Target, an SLH domain-containing protein from Bacillus cereus (possibly a single domain of it): MGDEHGNFRPKATLTRTEMAQVLTNAFDLQAKGSHTFNDVSANSWAKNAISAIQTNGITAGIGDNKFGPSMKVKREQYAQFLYKAILHDMEQGQQ

Starting binder, a nanobody (VHH) of 118 residues: QVQLVESGGGLVQPGGSLRLSCAASGFTIGDAIINWYRQVPGQGLEWVTSIFLDGDIDYADSVKGRFTVSRDNPKSTVSLQMNSLKPEDTGVYYCMALDFSRPVTFHWGQGTQVTVSS

This is the structural model for those sequences.
Amino acid sequence: MGDEHGNFRPKATLTRTEMAQVLTNAFDLQAKGSHTFNDVSANSWAKNAISAIQTNGITAGIGDNKFGPSMKVKREQYAQFLYKAILHDMEQGQQ
Amino acid sequence: QVQLVESGGGLVQPGGSLRLSCAASGFTIGDAIINWYRQVPGQGLEWVTSIFLDGDIDYADSVKGRFTVSRDNPKSTVSLQMNSLKPEDTGVYYCMALDFSRPVTFHWGQGTQVTVSS
């Protein structure tokens, strides 16, 4: 697994928190407010990344106001995360 | 400097095959998660497959068993073998890299058109 401080190099699969960090960094996402998930630790560096991907419309979580921070990213979730981040990037005027 | 260049697209009849190639330059593909996406007419981008850093591969259900992705790190290429093609596979296919060199960033190719039609 990667760590929250920038020496992240994923091997096979990522947690949802690690994916949030990767996307936030790769797409230079800026949070537009605090996340609303009830299962995310207040002292995590991922707090900012999770806020960024939620407030930029990249994820709505897994239901019941939960993000699932320790869950492994399943194929469908990876595809959805990346697709939404790409659409967000295109909408920022990359043309 | 950094480039991803897709090739191998074309017109093929249903049931046919195509082999797409993605050539990378300016970065080390072994340090990236390599992804194939397709832009399907009338739909958004659709994820097709990914190769992770350790070589694990995942496929979308719609292509599993028909498509095979492979990576040749010494040649800096990724290939997508597409068999049993269907009209629904029509679209522009993009190679995309999440590059984990510091700092982490992403790279896109220009896309290659695949058309499956009688």
């Amino acid at each position: 697994m990667g760590d929250e401080h920038g020496n992240f190099r994923p091997k096979a699969t990522l947690t949802r928190t690690e994916m949030a960090q990767v996307l936030t960094n790769a797409f230079d996402l800026q949070a537009k407010g605090s996340h609303t998930f009830n299962d995310v630790s207040a002292n995590s560096w991922a707090k900012n990344a999770i806020s960024a991907i939620q407030t930029n419309g990249i994820t709505a979580g897994i239901g019941d106001n939960k993000f699932g921070p320790s869950m492994k990213v399943k194929r469908e979730q990876y595809a959805q995360f990346l697709y939404k981040a790409i659409l967000h990037d295109m909408e920022q005027g990359q043309q | 400097q950094v480039q991803l260049v897709e090739s191998g697209g074309g017109l093929v009849q249903p049931g046919g095959s195509l082999r797409l190639s993605c050539a990378a330059s300016g970065f080390t593909i072994g340090d990236a998660i390599i992804n194939w996406y397709r832009q399907v007419p009338g739909q958004g981008l659709e994820w097709v497959t990914s190769i992770f850093l350790d070589g694990d591969i995942d496929y979308a259900d719609s292509v599993k068993g028909r498509f095979t992705v492979s990576r040749d790190n010494p040649k800096s290429t990724v290939s997508l073998q597409m068999n049993s093609l269907k009209p629904e596979d029509t679209g522009v296919y993009y190679c995309m890299a999440l590059d984990f060199s510091r700092p982490v960033t992403f790279h896109w190719g220009q896309g290659t058109q695949v058309t499956v039609s009688s």

The site is largely helical. Target V22, A26, F27, Y78, A79, L82, Y83 and I86 offer nonpolar surface, accompanied by the amide of N25 and the positive charges of R9 and R75. The nanobody meets it with all three CDR loops and with framework residues Y37, L45, W47 and W108. Numbering runs sequentially along each chain and follows no antibody scheme.

Nothing here is measured in a laboratory: structures and outcomes alike come from a prediction model. Each mutant is compared with the working design, the best one up to that point.

## Mutant 1: L53W/L98F

Computed against the starting binder, L53W/L98F is negative for binding. Binder L53 in CDR2 rests on target P10, while L98 in CDR3 only grazes target V22, A26 and Y78. Aromatic rings could crowd either spot, but the mutant has no reliable placement on the target, so the cause is uncertain.

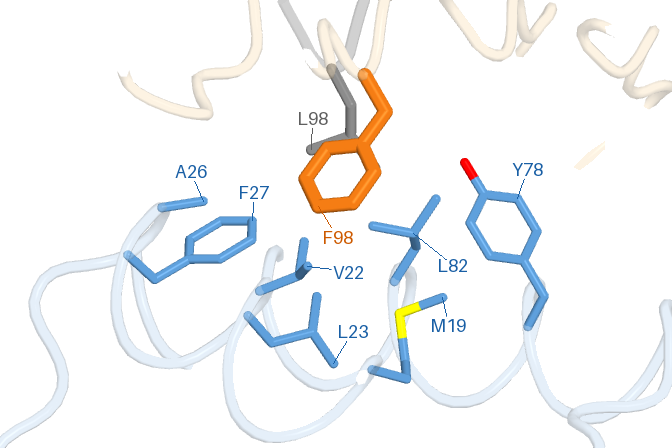
L98F near target V22, A26, Y78 and L82, with the old side chain gray, the new one orange and target residues blue. Dashes in these pictures mark polar contacts in a single prediction; the text follows the consensus of the predictions, so the two can differ.

## Mutant 2: N35H/F100I

With N35H/F100I, binding drops, per the model. Binder N35 in CDR1 hydrogen-bonds to target Y78, and F100 in CDR3 lies against target F8, P10 and V22. Histidine changes the hydrogen-bonding geometry and isoleucine gives up a flat ring. Either might matter, and no dependable complex emerges to distinguish them.

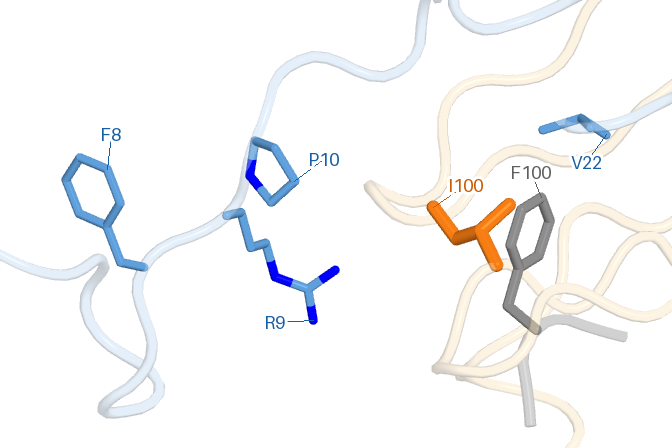
F100I beside target F8, R9, P10 and V22.

## Mutant 3: D31E/D56S

Applied to the working design, D31E/D56S favors predicted binding. In CDR1, the longer E31 keeps the salt bridge that D31 makes with target R9. In CDR2, D56 has no lasting contact, whereas S56 hydrogen-bonds to target R75, whose guanidinium group is a good donor for a hydroxyl.

Packing also rearranges. Binder M96 moves from target L82 to I86, F106 trades target A26 for L82 and I86, and W108 leaves target I86. The new hydrogen bond is a plausible source of the gain, though neither substitution is tested alone. Both are carried forward.

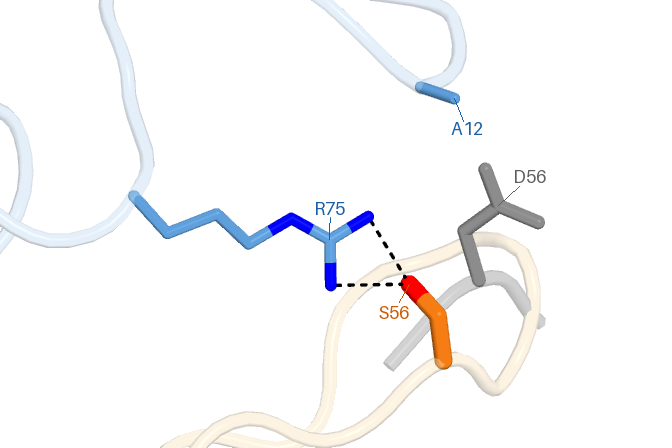
D56S with target A12 and R75.

## Mutant 4: D54N/L98R

For the D54N/L98R mutant, predicted affinity falls sharply. Binder D54 in CDR2 touches target A12, and L98 now rests on target V22. The pair removes a negative charge and brings a long, positive side chain to nonpolar surface. Burying that arginine is probably costly, although the model gives no trustworthy structure to confirm it.

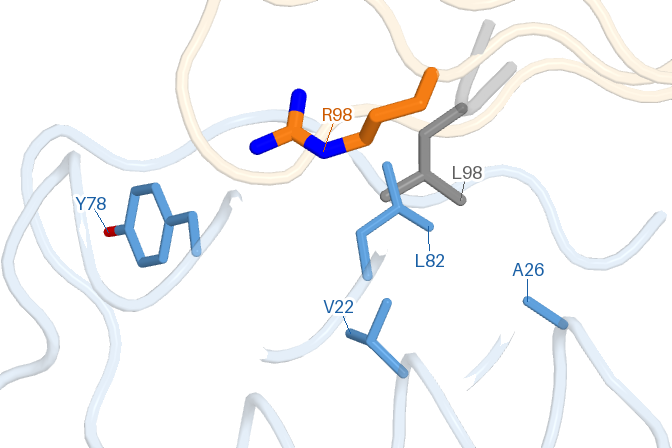
L98R among target V22, A26, Y78 and L82.

## Mutant 5: N35Y/V104Y

Introduced into the working design, N35Y/V104Y is a setback for predicted binding. Binder Y35 still lies against target Y78 and L82 but lacks the hydrogen bond that N35 makes to Y78. In CDR3, V104 sits on target N25 and A26, whereas Y104 contacts target L14 and V22.

The binder shifts. Its F100 exchanges target P10 and V22 for L14, D54 leaves target A12, and W108 regains target I86. The larger rings appear to displace existing contacts more than they add to them.

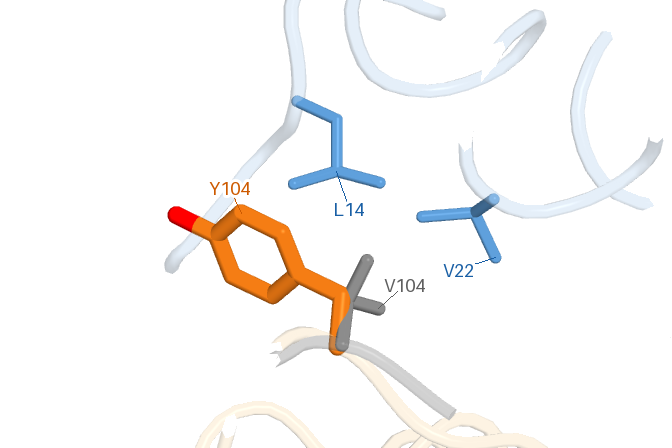
V104Y with target L14 and V22, the old binder laid onto the new pose.

## Mutant 6: L53F/F106Y

Under L53F/F106Y, predicted affinity goes down steeply. Binder L53 contacts target P10, and F106 in CDR3 nestles against target F27, L82 and I86. A ring at 53 may be too bulky, or the added hydroxyl at 106 may lack room. The model cannot place the mutant with confidence, leaving both possibilities open.

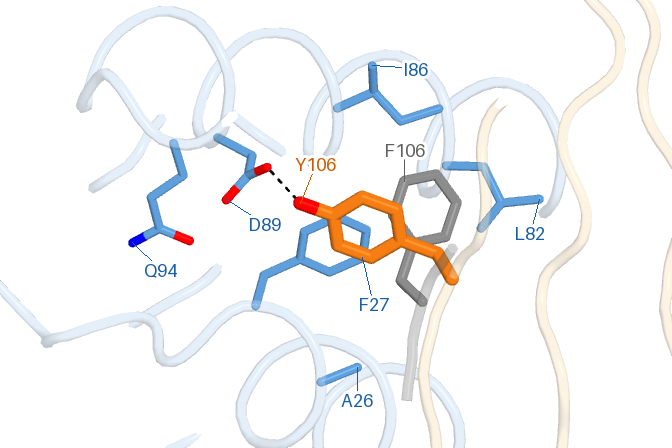
F106Y near target F27, L82, I86 and D89.

## Mutant 7: L98F/F100Y

Computed against the working design, L98F/F100Y is strongly negative for binding. Both binder residues touch target V22, and F100 also reaches target P10. Enlarging two side chains that share a partner could overfill the space, though no reliable complex is obtained. L98F has now lost in two different pairings, which casts suspicion on it without isolating it.

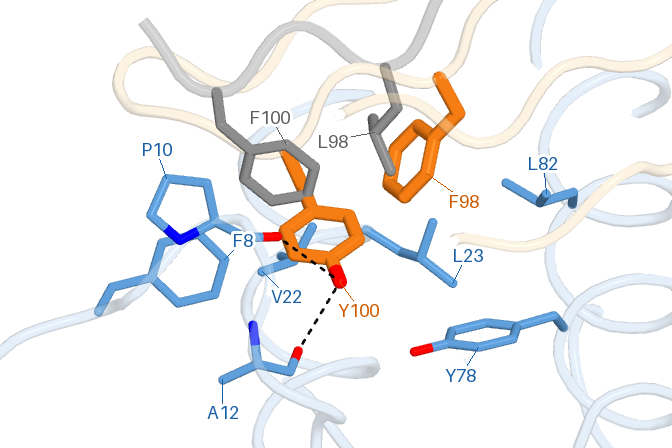
F100Y and L98F around target P10, V22, Y78 and L82.

## Mutant 8: M96K/P103N

With M96K/P103N, binding drops markedly, per the model. In CDR3, M96 leans on target I86 and P103 just brushes target H5. Lysine puts a charge beside a hydrocarbon side chain, while losing proline may loosen the loop. These are inferences from chemistry, since the mutant finds no convincing position on the target.

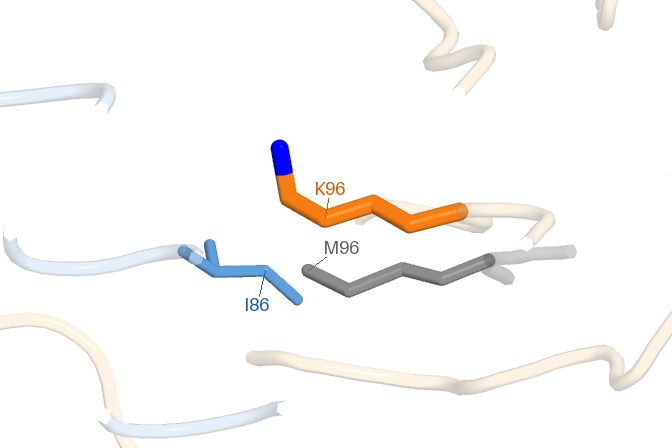
M96K beside target I86.

## Mutant 9: S56T/F106P

Applied to the working design, S56T/F106P strongly disfavors predicted binding. Threonine retains the hydroxyl that binder S56 offers target R75, but adds a methyl branch. Proline removes the aromatic ring from target F27, L82 and I86 and constrains the CDR3 backbone. It seems the more disruptive change, although there is no dependable structure to check.

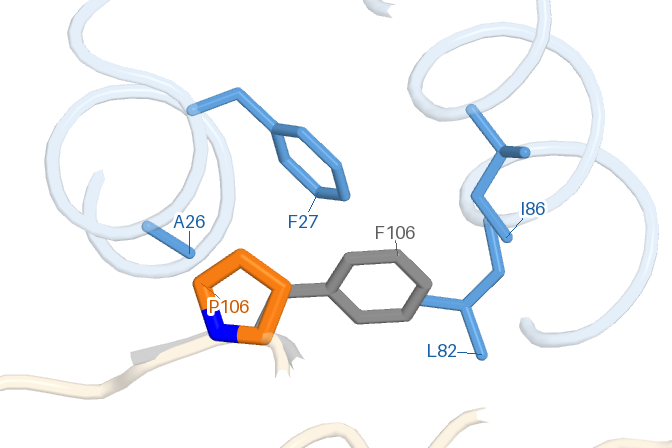
F106P with target A26, F27, L82 and I86.

## Mutant 10: D58V/F106H

For the D58V/F106H mutant, predicted affinity rises. Binder D58 in CDR2 lies against target R75 without a salt bridge, and V58 contacts both R75 and target E76. Valine can pack on the hydrocarbon parts of these side chains, and it removes a possible repulsion from the glutamate. The smaller ring of binder H106 keeps target F27 but releases L82 and I86.

The binder settles into a new position. Framework L45 gains a backbone hydrogen bond to target Y83 and packs on target M90, and W47 also reaches target Y83. In exchange, binder N35 loses its hydrogen bond and packing with target Y78, and Y37 loses a hydrogen bond to the backbone of target A79. The benefit may lie in this reseating as much as in either side chain. Both substitutions join the working design.

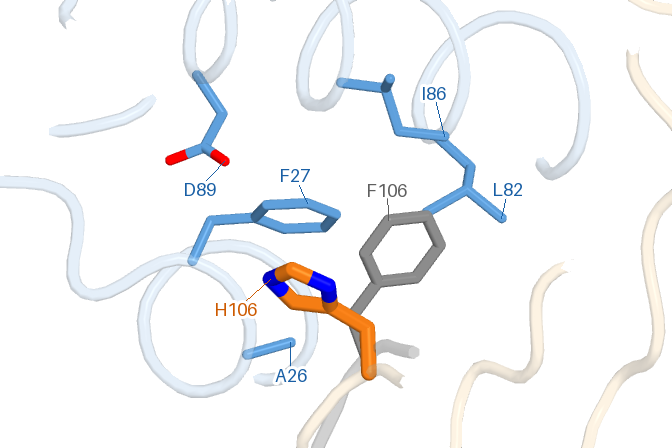
F106H near target F27, L82, I86 and D89.

## Mutant 11: N35Y/F52Q

Introduced into the working design, N35Y/F52Q is a major setback for predicted binding. Binder N35 now only skims target L82, while F52 in CDR2 lies against target R75 and Y78. A phenyl ring suits both arginine and tyrosine as neighbors, and glutamine is probably a poor replacement. With no reliable complex, crowding by Y35 is also possible.

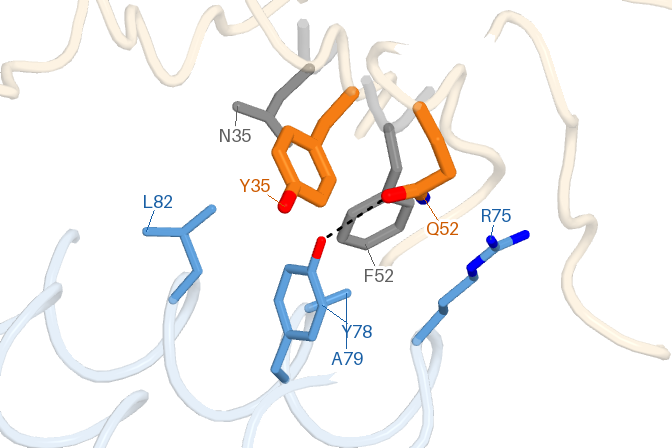
F52Q and N35Y with target R75, Y78, A79 and L82.

## Mutant 12: V58Q/H106W

Under V58Q/H106W, predicted affinity goes down sharply, and the binder's placement becomes uncertain. Glutamine replaces the compact valine on target R75 and E76 with a flexible polar chain. Tryptophan puts a double ring where histidine meets target F27. Since tyrosine at binder position 106 also appears in a losing mutant, space there may be limited.

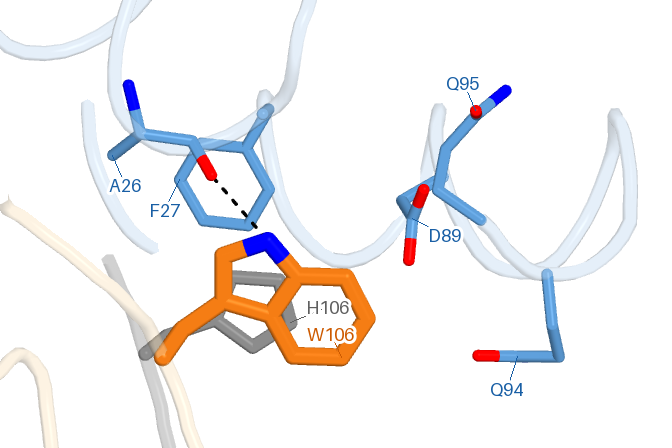
H106W near target A26, F27 and D89.

## Mutant 13: D54S/V104Y

Computed against the working design, D54S/V104Y is heavily negative for binding. Binder D54 now forms a salt bridge with target R75, which neutral serine cannot reproduce. Tyrosine again puts a large ring where binder V104 meets target N25 and A26. Both are plausible liabilities, but the model offers no firm structure.

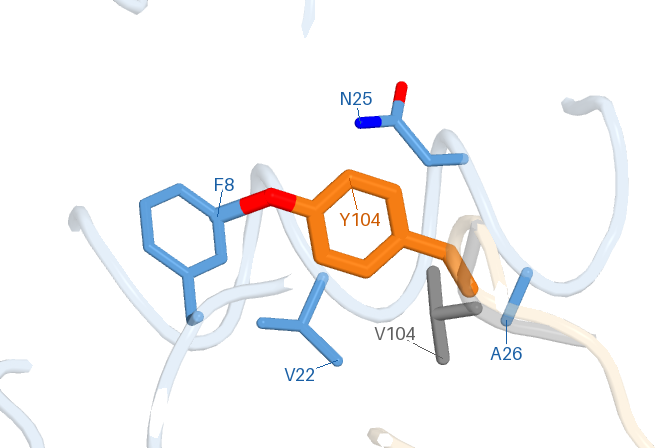
V104Y with target F8, V22, N25 and A26.

## Mutant 14: F100Q/V104E

With F100Q/V104E, binding rises, per the model. Binder F100 lies against target F8 and V22. Q100 gives up F8, keeps V22, and both packs on and hydrogen-bonds to target Y78. Binder E104 keeps the contacts of valine with target N25 and A26, adds target V22, and hydrogen-bonds to N25.

The two CDR3 side chains share a construction: methylene groups that can cover nonpolar surface, and a polar tip that finds a partner. This likely suits a patch where valine and alanine lie near an amide and a phenol. The gain belongs to the pair, and both are retained.

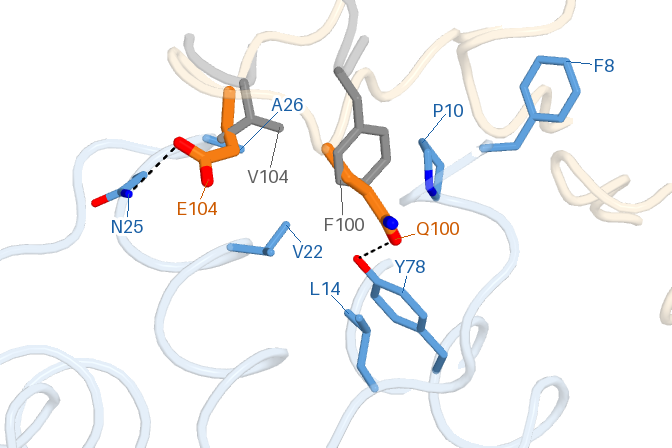
F100Q and V104E with target V22, N25, A26 and Y78.

## Mutant 15: L53P/Q100I

Applied to the working design, L53P/Q100I greatly disfavors predicted binding. Binder L53 rests on target P10, but P53 holds no persistent contact. Binder I100 cannot make glutamine's hydrogen bond to target Y78 and only grazes target L14, V22 and Y78. Two loops lose their hold together, which probably explains the size of the decline.

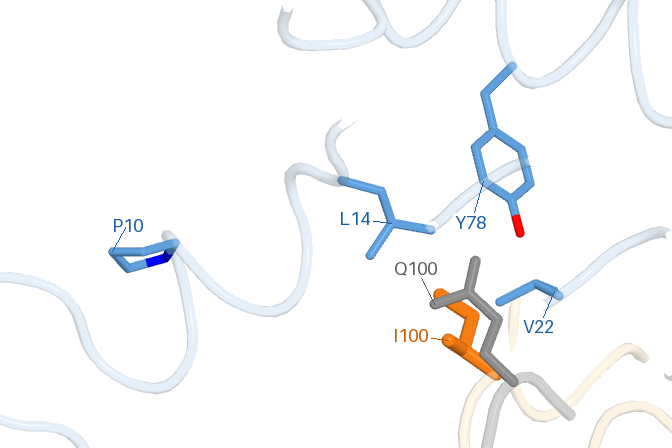
Q100I with target P10, L14, V22 and Y78.

## Mutant 16: F52L/E104Y

For the F52L/E104Y mutant, predicted affinity falls steeply. Leucine keeps binder position 52 nonpolar but presents no flat face to target R75 and Y78. Tyrosine replaces the carboxylate that hydrogen-bonds to target N25. No credible complex results, so the losses cannot be apportioned, though tyrosine at 104 has accompanied a decline in each pairing.

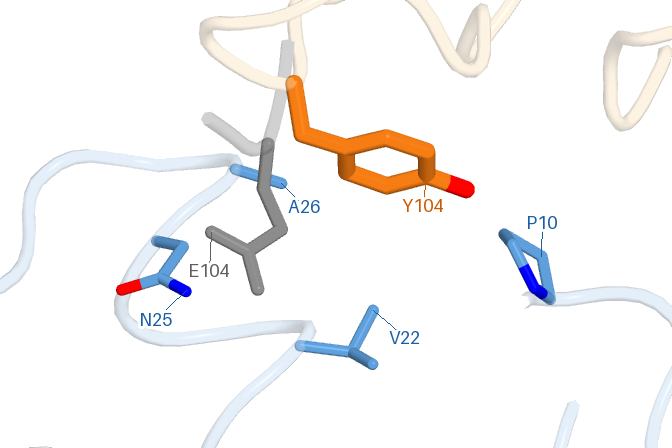
E104Y near target P10, V22, N25 and A26.

## Mutant 17: F52Y/E104N

Introduced into the working design, F52Y/E104N is a large setback for predicted binding. Binder Y52 adds only a hydroxyl to the ring beside target R75 and Y78. Binder N104 is polar but neutral and shorter than glutamate, so it may fail to span target V22 and N25. The placement is unreliable, and the contacts do not explain why such modest changes cost so much.

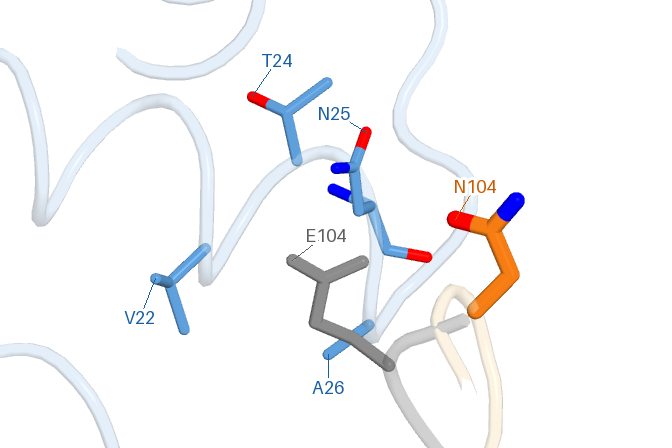
E104N with target V22, T24, N25 and A26.

## Mutant 18: I33F/Q100F

Under I33F/Q100F, predicted affinity goes down substantially. In CDR1, F33 keeps the contact of I33 with target Y78 and adds target L82, which binder M96 also gains. However, restored F100 touches only target V22, giving up the packing and hydrogen bond with Y78, and binder E104 loses target V22. The extra packing on L82 apparently cannot make up for the disturbed CDR3 contacts.

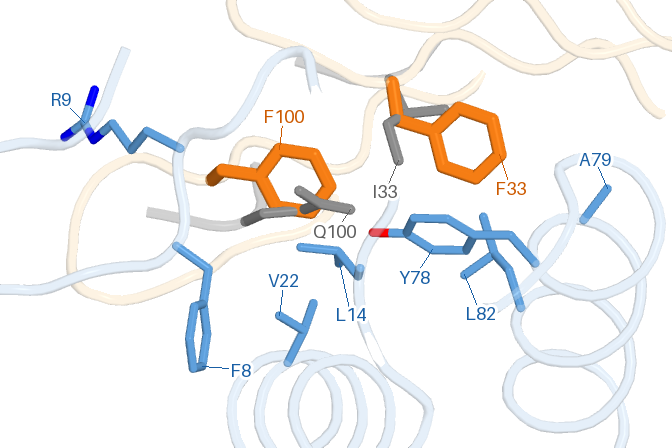
Q100F and I33F with target V22, Y78, A79 and L82.

## Mutant 19: F52I/L53F

Computed against the working design, F52I/L53F is strongly negative for binding. The pair takes a ring away from target R75 and Y78 and puts one at the binder position facing target P10. No reliable complex is predicted. CDR2 remains just as nonpolar overall, which suggests that the shape of each side chain matters.

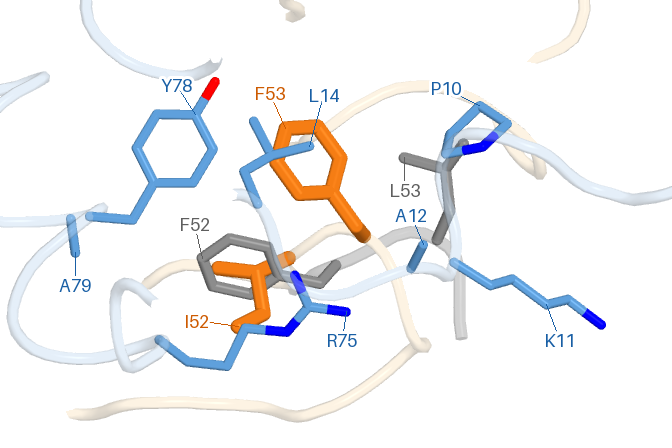
L53F and F52I with target P10, R75 and Y78, the mutant laid onto the earlier design's pose.

## What the target asks of a binder

The best design is mutant 14, which carries D31E/D56S/D58V/F100Q/V104E/F106H: QVQLVESGGGLVQPGGSLRLSCAASGFTIGEAIINWYRQVPGQGLEWVTSIFLDGSIVYADSVKGRFTVSRDNPKSTVSLQMNSLKPEDTGVYYCMALDQSRPETHHWGQGTQVTVSS

Its interface is modelled with confidence, and its predicted binding is far better than that of the starting binder.

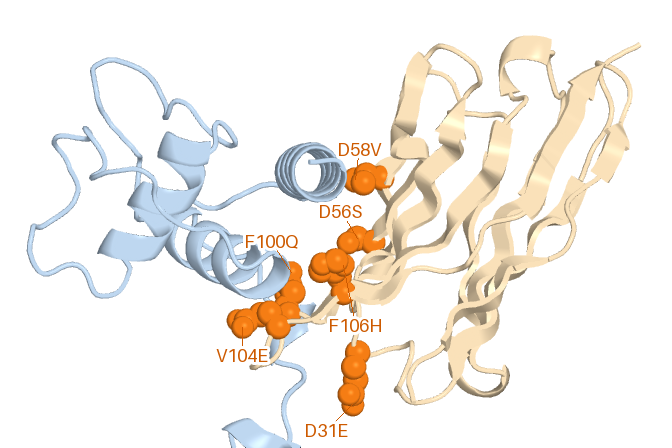
The whole final complex, target pale blue and binder pale orange, with side chains that differ from the start as orange spheres.

The predictions favor nonpolar cover for target A79, L82, Y83, I86 and M90. Framework Y37, L45, W47 and W108 provide it together with CDR3 residues M96 and L98, and L45 adds a backbone hydrogen bond to target Y83.

Around target R75, they favor a carboxylate at binder position 54, a small hydroxyl at 56, a compact nonpolar side chain at 58 and phenylalanine at 52. That ring also meets target Y78, as does binder I33, while L53 covers target P10. Binder E31 is retained but is not among the final contacts.

In CDR3, they favor side chains that both pack and hydrogen-bond: glutamine at 100 for target V22 and Y78, and glutamate at 104 for target V22, N25 and A26. A small ring, histidine, serves at 106 against target F27.

The changes to avoid, as far as paired substitutions can show, are larger rings at binder positions 35, 53, 98 and 104, tyrosine or tryptophan at 106, positive charge at 96 or 98, proline at 53 or 106, and replacement of F52 or D54. On this site the predictions favor close fit and well-placed polar groups over added bulk.